The target was the FAD assembly factor SdhE from Gammaproteobacteria.

Target sequence: MDDAILLKKLRWRCRRGMRELDQLFEHYLDHEWAAAPTEEREVFLFLLDCEDDKLWRWFMGYEECPHAHAVPLLDRIRALKA

Starting antibody Fv, with heavy chain (HC) and light chain (LC) each numbered sequentially: VH: EVQLVQSGAEVKKPGESLKISCKGSGYDSSRLIIGWVRQMPGKGLEWMGVIIIGSSVTRYSPSFQGQVTISADKSITTAYLQWSSLKASDTAMYYCARRSVDGPGAGLNLWGQGTLVTVSS VL: DIVMTQTPLSSPVTLGQPASISCRSSQSLEDDDGKTALSWLQQRPGQPPRLLIYEVSKRFSGVPDRFSGSGAGTDFTLKISRVEAEDVGVYYCMQHLHFPPTFGGGTKVEIK

Structure prediction before any mutation:
């Protein structure tokens, strides 16, 4: 798949209708995706499939994320400056 | 020692602007999530909104959306609460509090000392 | 928003006697993992709030064991087994299951 086409599809998936999550994920896509290792990219795709309410609670620390493999990426996304 | 230190008390007139601050010391700015809480004189606590310091992503309580601006400066681990035009009804104590993502008590386990804002003619 | 209702509004207590504070939420505070997003805060006169209890019944570090929390679903209770002079203040329940976090109206504990 052409990288430009892939990025357009990923950007559509980042636009979930909750503005705060859209910002967090688009920051990652804009700044980190291109250099991300395959394993991290797979975790990002996993997070994009999670429900908005769960993602928000995990990002905010209202709830511990039960997916230990995703915790480092959640931390990184929280830290990204737009 | 981890602390939240707020800017000093303010006495203002209606229509003036104001920006108050909450600085986290002894903390990694990438992990700091700050909530702002209002306490009107003699009243209870009201959640105003939250900011993720690292990303500057904010979320406002519906009753405060459009009434205030929450912002951050990651480089100095500081969150801000700002009014463009103060009203007398903005007279209150304003607290910042930390949301912990890593520690026990995934609630408001660290509070600033408060900033008293008085708005009167 | 989730409405949090506290009773009583004021609880005058004889020193050394128990106090009990009720908090009811307009919706269940239990998440999908069976955890309950209910905390109790204490605000002493002239001080910022501080965390006492989280996840219904877990005492925060440094909180005396005379404070205990209980409840489930929509009904929660904070108990002080023997009220001391330092326990004077206003107690708030708080939920953080649904945004925005919301607080109960507060219960004033004072020595009579």
């Amino acid at each position: 798949m052409d990288d430009a086409i892939l990025l357009k599809k990923l950007r559509w998936r980042c636009r979930r209708g909750m503005r705060e999550l859209d910002q967090l994920f688009e920051h990652y896509l804009d700044h980190e995706w291109a250099a991300a290792p395959t394993e991290e990219r797979e975790v990002f795709l996993f997070l994009l499939d999670c429900e908005d309410d769960k993602l928000w609670r995990w990002f905010m620390g209202y709830e511990e994320c039960p997916h230990a493999h995703a915790v480092p990426l959640l931390d990184r996304i929280r830290a990204l400056k737009a | 020692e981890v602390q939240l230190v707020q800017s000093g008390a303010e006495v203002k007139k209606p229509g003036e602007s104001l920006k108050i601050s909450c600085k986290g010391s002894g903390y990694d700015s990438s992990r700091l999530i700050i909530g702002w809480v209002r306490q009107m004189p003699g009243k209870g606590l009201e959640w105003m909104g939250v900011i993720i310091i690292g990303s500057s992503v904010t979320r406002y309580s519906p009753s405060f959306q459009g009434q205030v601006t929450i912002s951050a400066d990651k480089s100095i681990t500081t969150a801000y609460l700002q009014w463009s035009s103060l009203k007398a009804s903005d007279t209150a104590m304003y607290y910042c509090a930390r949301r912990s993502v890593d520690g026990p008590g995934a609630g408001l386990n660290l509070w600033g000392q408060g900033t008293l804002v008085t708005v009167s003619s | 928003d989730i409405v949090m209702t506290q009773t009583p509004l004021s609880s005058p207590v004889t020193l050394g006697q128990p106090a009990s504070i009720s908090c009811r939420s307009s919706q269940s505070l239990e998440d999908d993992d069976g955890k309950t997003a209910l905390s109790w805060l204490q605000q002493r006169p002239g001080q910022p709030p501080r965390l006492l209890i989280y996840e219904v019944s877990k005492r925060f570090s440094g909180v005396p064991d005379r404070f205990s929390g209980s409840g489930a679903g929509t009904d929660f209770t904070l108990k002080i087994s023997r009220v001391e002079a330092e326990d004077v203040g206003v107690y708030y329940c708080m939920q953080h299951l649904h945004f925005p976090p919301t607080f109960g109206g507060g219960t004033k504990v004072e020595i009579k």

All structures and effects on binding described here were computed predictions, not measurements.

The first mutant combined HC Gly103→Val with LC Ala37→Leu. The glycine had no stable target contact, and the alanine only grazed target Arg57. Predicted affinity increased over the starting design, and this mutant became the baseline. Val103 still made no lasting contact and Leu37 brushed target Arg57, Tyr62 and Glu63, while HC Gly105 gained a backbone hydrogen bond with target Tyr62. The benefit may therefore have been indirect, through the positioning of CDR-H3.

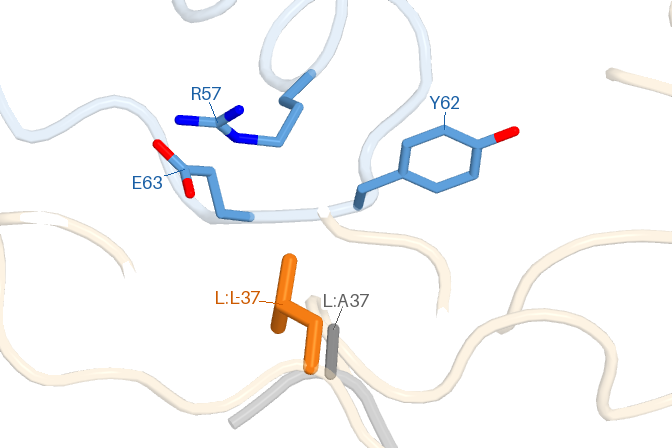
LC Ala37→Leu beside target Arg57, Tyr62 and Glu63, with the old side chain gray, the new one orange and target residues blue. Each close-up shows one of several predicted models, with close polar atoms joined by dashes; some don't hold up in repeat predictions, and the text doesn't count them.

HC Ser30→Trp and HC Ile33→Lys replaced residues that rested on target Ala79 and Met60, respectively. The pair was expected to weaken binding greatly. No reliable bound structure emerged. A charge against the nonpolar methionine could have been costly, as could the bulk of tryptophan.

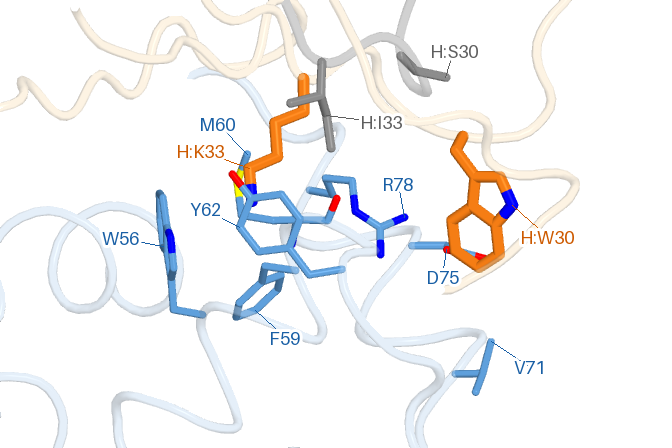
HC Ile33→Lys and Ser30→Trp overlaid on the baseline pose, near target Trp56, Met60, Asp75 and Arg78.

The next mutant carried HC Ser30→Asn, HC Arg59→His, LC Leu37→Val and LC Leu97→Ile. On the target, Ser30 had touched Ala79, Arg59 had lain against Met18, Glu20 and Trp56, and both leucines had reached Arg57, Leu37 only lightly. The modelled strength of binding shrank sharply. The complex could not be placed with confidence, so the loss of the long HC arginine was only one plausible cause.

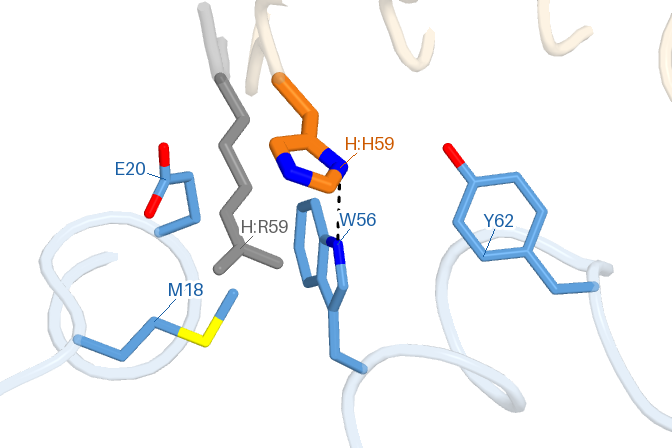
HC Arg59→His with target Met18, Glu20, Trp56 and Tyr62.

HC Ser30→Asn was also combined with HC Thr58→Tyr and HC Gly105→Lys. The serine had contacted target Ala79, the threonine had skimmed target Arg19 and Glu20, and the glycine had bonded to the backbone of target Tyr62. Predicted affinity was severely compromised. There was no trustworthy pose to inspect, but a long side chain at HC 105 might have disturbed the close approach of the backbones.

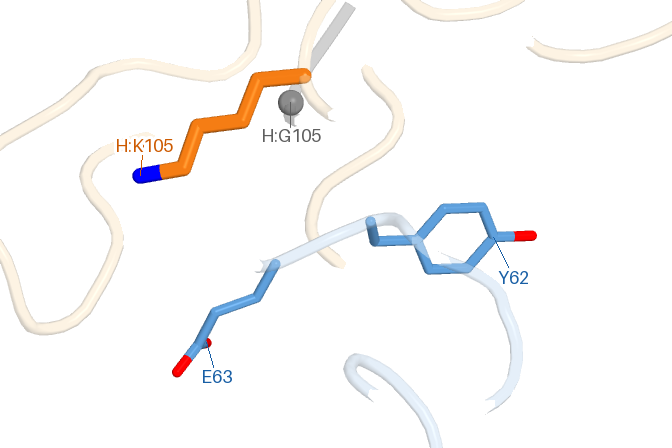
HC Gly105→Lys with target Tyr62 and Glu63.

Another mutant joined HC Val57→Ile, Thr58→Ala and Arg99→His with LC His96→Arg. Val57 had sat against target Glu20 and Leu24, with Thr58 at the edge of that patch. Arg99 had engaged target Met60 and Gly61, and His96 target Tyr62. Computed affinity rose, and all four mutations entered the baseline. Ile57 additionally reached target Gln23 and His27, Ala58 grazed target Glu20, His99 hydrogen-bonded to the backbone of target Gly61, and Arg96 kept the tyrosine contact. This comparison could not assign the gain to any one mutation.

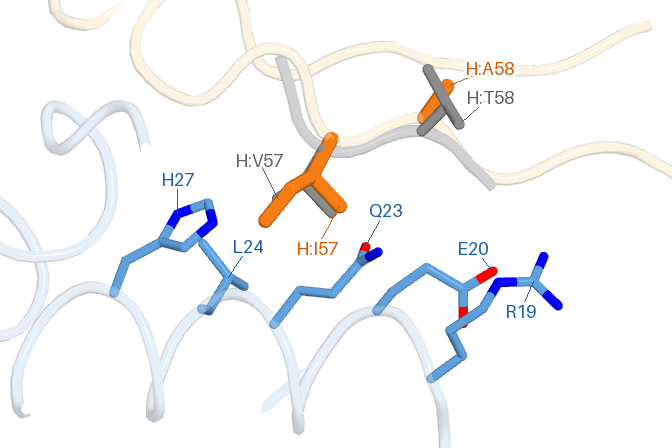
HC Val57→Ile and Thr58→Ala with target Arg19, Glu20, Gln23, Leu24 and His27.

HC Ser55→Asp, Ser56→Trp and Val101→Phe came together with LC Leu37→Ala. Ser55 had shared a backbone hydrogen bond with target Arg78, on which Val101 also leaned, whereas Ser56 and Leu37 had made little or no contact. These mutations were expected to weaken binding drastically. No dependable pose was found, leaving both the new charge and the added aromatic bulk as suspects.

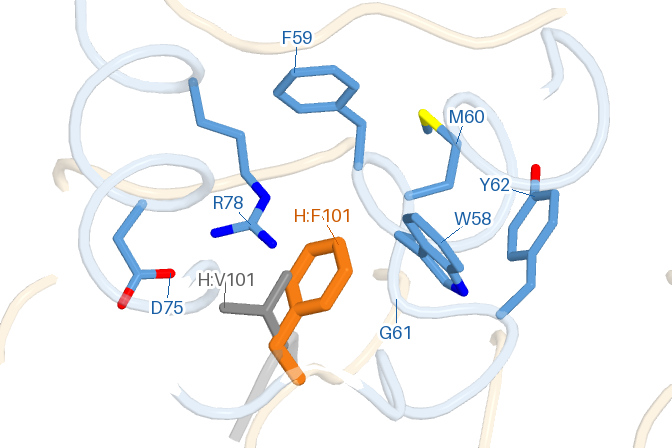
HC Val101→Phe overlaid on the baseline pose, near target Phe59, Met60, Gly61 and Arg78.

LC Leu37→Ser alone changed a residue that lightly touched target Arg57, Tyr62 and Glu63. The predicted strength of binding persisted at about the same level, and the baseline kept leucine. Serine made no stable contact, while LC Asp31 gained a salt bridge with target Arg57. A large nonpolar side chain seemed dispensable here.

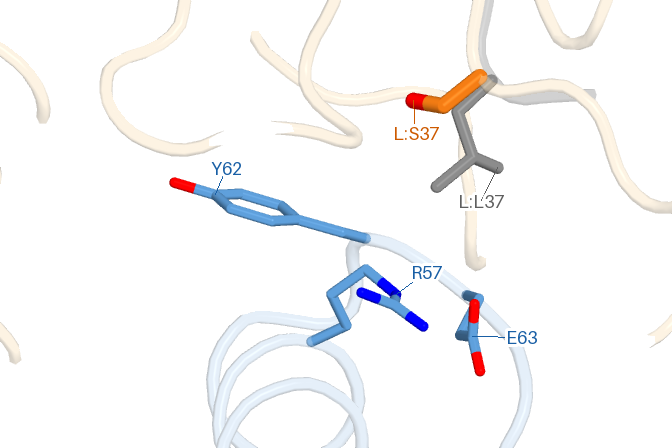
LC Leu37→Ser with target Arg57, Tyr62 and Glu63.

HC Ile57→Val trimmed the side chain that spanned target Glu20, Gln23, Leu24 and His27. Modelled affinity was improved, and valine returned to the baseline. Its contacts narrowed to target Glu20 and Leu24, and LC Asp32 came to rest against target Lys54. Valine apparently fitted better despite touching less, which suggested that the earlier four-mutation gain arose among the other three changes.

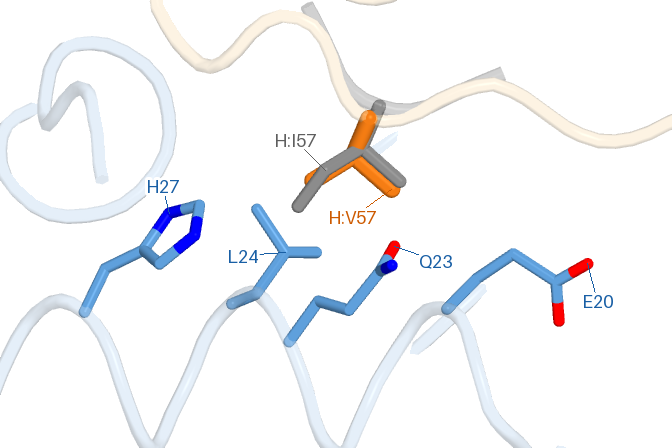
HC Ile57→Val with target Glu20, Gln23, Leu24 and His27.

LC Asp32→Phe replaced an aspartate lying against target Lys54 and near the like charge of target Glu51. Predicted affinity fell steeply relative to the baseline. The mutant had no convincing bound arrangement. An aromatic ring probably suited this charged patch poorly, whatever repulsion it removed.

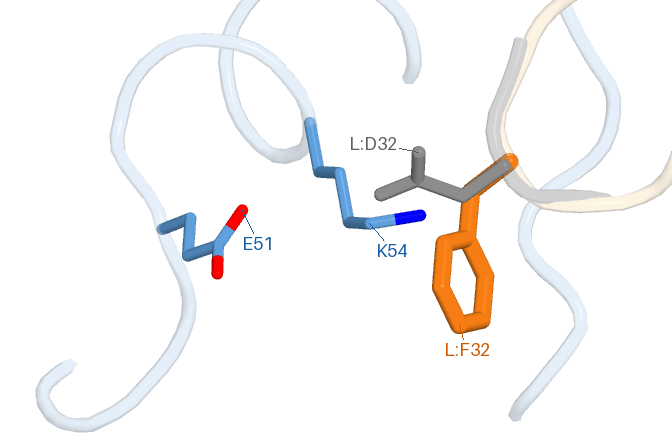
LC Asp32→Phe overlaid on the baseline pose, near target Glu51 and Lys54.

HC Gly105→Glu altered a residue whose backbone hydrogen-bonded with those of target Gly61 and Tyr62. The mutation was expected to weaken binding. Those bonds disappeared and the carboxylate sat near target Glu64, although HC Pro104 gained contact with target Gly61. Lost backbone pairing and charge repulsion were the likely costs.

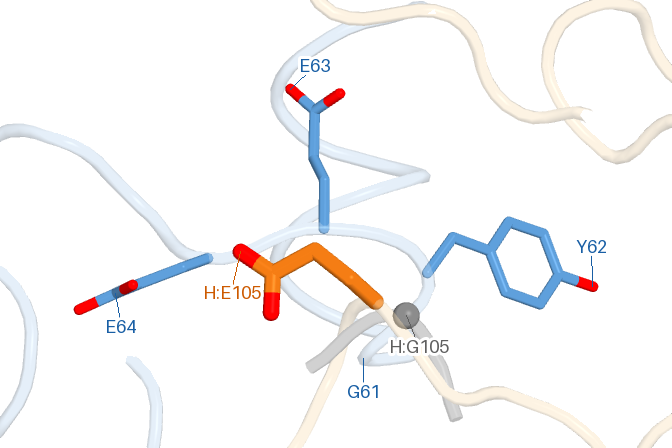
HC Gly105→Glu with target Gly61, Tyr62, Glu63 and Glu64.

HC Ser30→Asn, Ile33→Trp and Ser55→Thr were combined with LC Arg96→Ile. The old residues had contacted target Ala79, Met60, Arg78 and Tyr62, respectively. The computed strength of binding shrank greatly. Each new residue kept that partner, and Trp33 added a hydrogen bond to the backbone of target Met60 and contact with target Arg78. However, Thr55 lay against target Leu24, Arg78 and Leu80 without the serine's backbone bond, and HC Val101, HC Pro104 and LC Asp32 lost packing contacts. The larger side chains may have shifted the interface.

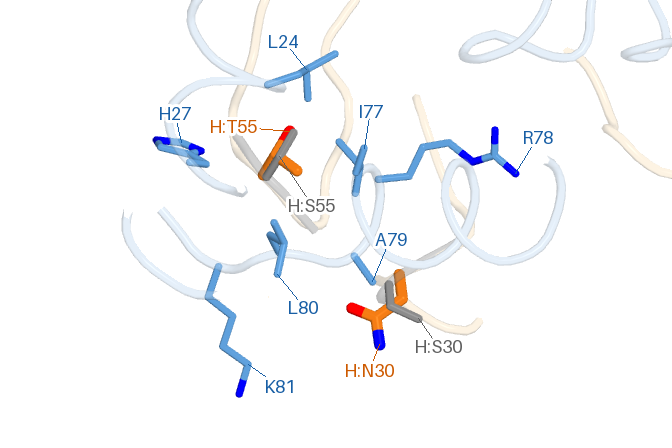
HC Ser55→Thr and Ser30→Asn with target Leu24, Arg78, Ala79 and Leu80.

HC Ser30→Ile, LC Asp31→Ser and LC Arg96→His were made together. Ser30 had touched target Ala79, Asp31 had sat near target Glu63, and Arg96 had rested on target Tyr62. Predicted affinity was improved, making this mutant the baseline. Ile30 and His96 kept the same partners, while Ser31 hydrogen-bonded to target Glu63. Elsewhere, HC Lys74 gained contact with target Lys81, and LC Asp33 lost a salt bridge with target Lys54. Trading repulsion for a hydrogen bond plausibly helped, though no mutation was isolated.

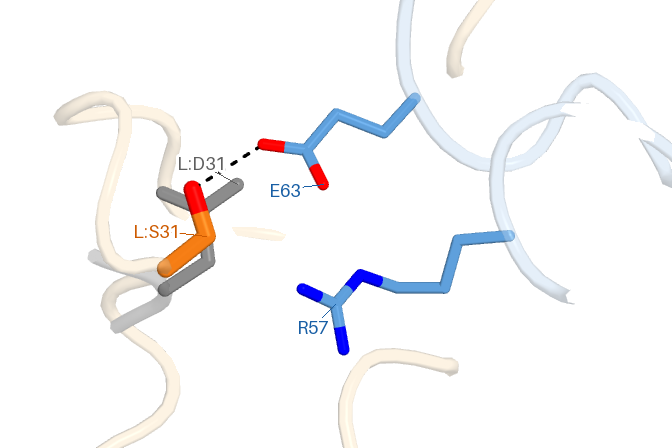
LC Asp31→Ser with target Arg57 and Glu63.

HC Gly54→Ser and HC Val101→Pro changed a glycine that skimmed target Arg78 through Lys81 and a valine that leaned on target Arg78. Modelled affinity decreased sharply from the baseline. Pro101 kept that contact, and Ser54 hydrogen-bonded to the backbone of target Arg78 and Ala82. Yet HC Ser55 and Lys74 lost their bonds to the target backbone, and HC Arg59 lost its salt bridge with target Glu20. The new bonds seemed to come at the expense of more valuable ones.

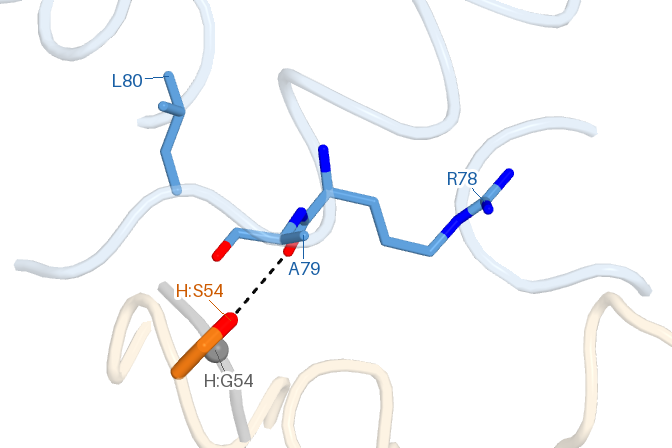
HC Gly54→Ser with target Arg78, Ala79 and Leu80.

LC Lys35→Asn was paired with LC Leu97→Glu. The lysine had grazed target Glu63, and the leucine had held target Arg57 through packing and a backbone hydrogen bond. The pair was expected to weaken binding. Asn35 had no lasting contact, Glu97 scarcely reached the arginine, and LC Ser31 lost its bond to target Glu63. Leucine's packing probably served better than an opposite charge that formed no salt bridge.

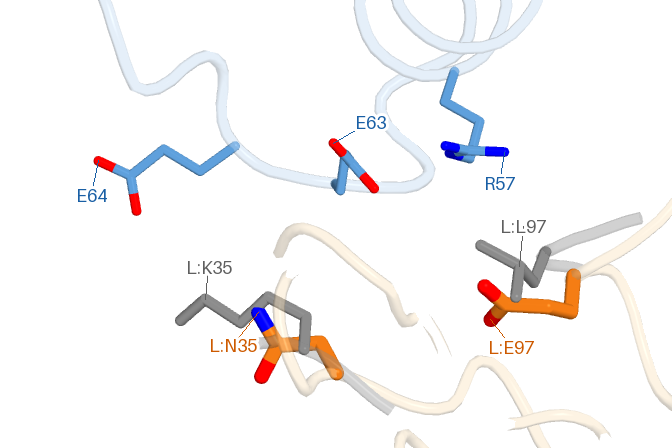
LC Leu97→Glu and Lys35→Asn with target Arg57, Glu63 and Glu64.

HC Ser55→Asp was then made alone, at the residue whose backbone paired with that of target Arg78. The predicted strength of binding shrank drastically. No credible pose remained, and this mutation could have sufficed to explain the earlier loss in the mutant containing it. A carboxylate may have been poorly accommodated near nonpolar target Leu24 and Leu80.

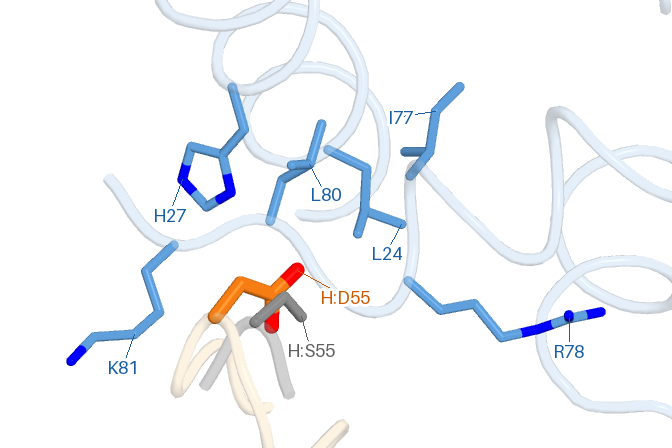
HC Ser55→Asp overlaid on the baseline pose, near target Leu24, His27, Arg78 and Leu80.

HC Gly54→Ala accompanied LC Leu97→Glu, changing the glycine beside target Arg78 through Lys81 and the leucine on target Arg57. Computed affinity was heavily compromised. Ala54 touched target Ala79, Glu97 again made only glancing contact, and HC Ser55 and LC Ser31 lost their hydrogen bonds. Both mutants with a side chain at HC 54 lacked the Ser55 bond, suggesting that the loop needed glycine, although neither tested this alone.

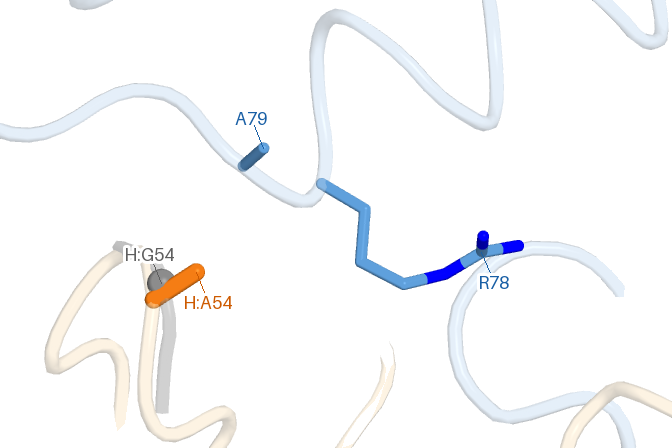
HC Gly54→Ala with target Arg78 and Ala79.

HC Arg31→Asn, Arg59→Lys and Val101→Tyr formed another mutant. Arg31 had made a salt bridge with target Asp75, Arg59 had bridged to target Glu20 while covering target Met18 and Trp56, and Val101 had touched target Arg78. Predicted affinity dropped far below the baseline. Asn31 contacted target Arg78 but lost the salt bridge, and Lys59 retained its partners except the methionine. Tyr101 added hydrogen bonds to target Phe59 and Arg78, which apparently did not offset the loss of the arginines or the cost of its own bulk.

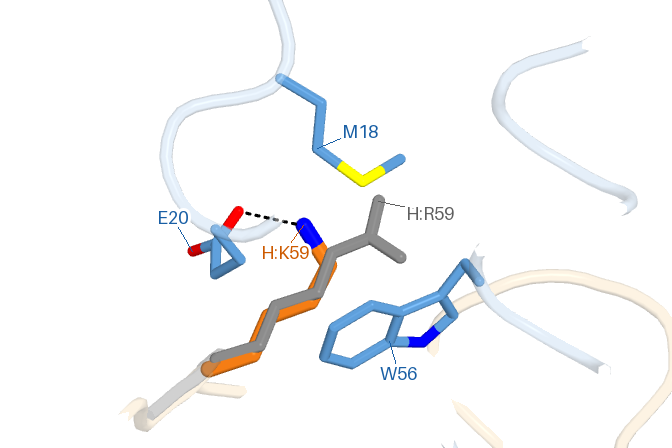
HC Arg59→Lys with target Met18, Glu20 and Trp56.

The best design overall was the baseline established by HC Ser30→Ile, LC Asp31→Ser and LC Arg96→His, and it was predicted to bind far better than the start. Its net mutations were HC Ser30→Ile, Thr58→Ala, Arg99→His and Gly103→Val, with LC Asp31→Ser and Ala37→Leu.

Final sequence: VH: EVQLVQSGAEVKKPGESLKISCKGSGYDSIRLIIGWVRQMPGKGLEWMGVIIIGSSVARYSPSFQGQVTISADKSITTAYLQWSSLKASDTAMYYCARHSVDVPGAGLNLWGQGTLVTVSS VL: DIVMTQTPLSSPVTLGQPASISCRSSQSLESDDGKTLLSWLQQRPGQPPRLLIYEVSKRFSGVPDRFSGSGAGTDFTLKISRVEAEDVGVYYCMQHLHFPPTFGGGTKVEIK

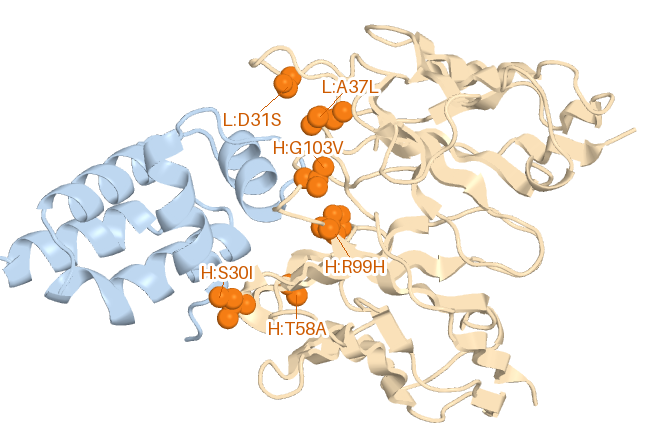
The whole final complex, with the target pale blue, the binder pale orange and side chains differing from the start shown as orange spheres.

Taken together, the predictions favored a compact nonpolar core, with HC Ile33, Val50, Ile52 and Val57 covering target Leu24, Trp56 and Met60, and HC Val101 against target Arg78. Around it, they favored arginines at HC 31 and 59 facing target Asp75 and Glu20, LC Leu97 on target Arg57, LC Asp32 beside target Lys54, and a neutral hydrogen-bonding residue at LC 31 facing target Glu63. The best design also placed HC Ile30 on target Ala79 and histidines at HC 99 and LC 96 on target Tyr62, though their separate contributions were unresolved.

Where the backbones met, small residues were preferred: HC Gly54 and Ser55 at target Arg78, and HC Gly105 at target Gly61 and Tyr62. The clearest things to avoid were acidic side chains at HC 55 or 105 and phenylalanine at LC 32. Combined mutants also argued against bulk or charge at HC 33, aromatic rings at HC 101 and glutamate at LC 97. Preserving the backbone hydrogen bonds and the arginine salt bridges generally served predicted affinity better than adding contacts with larger side chains.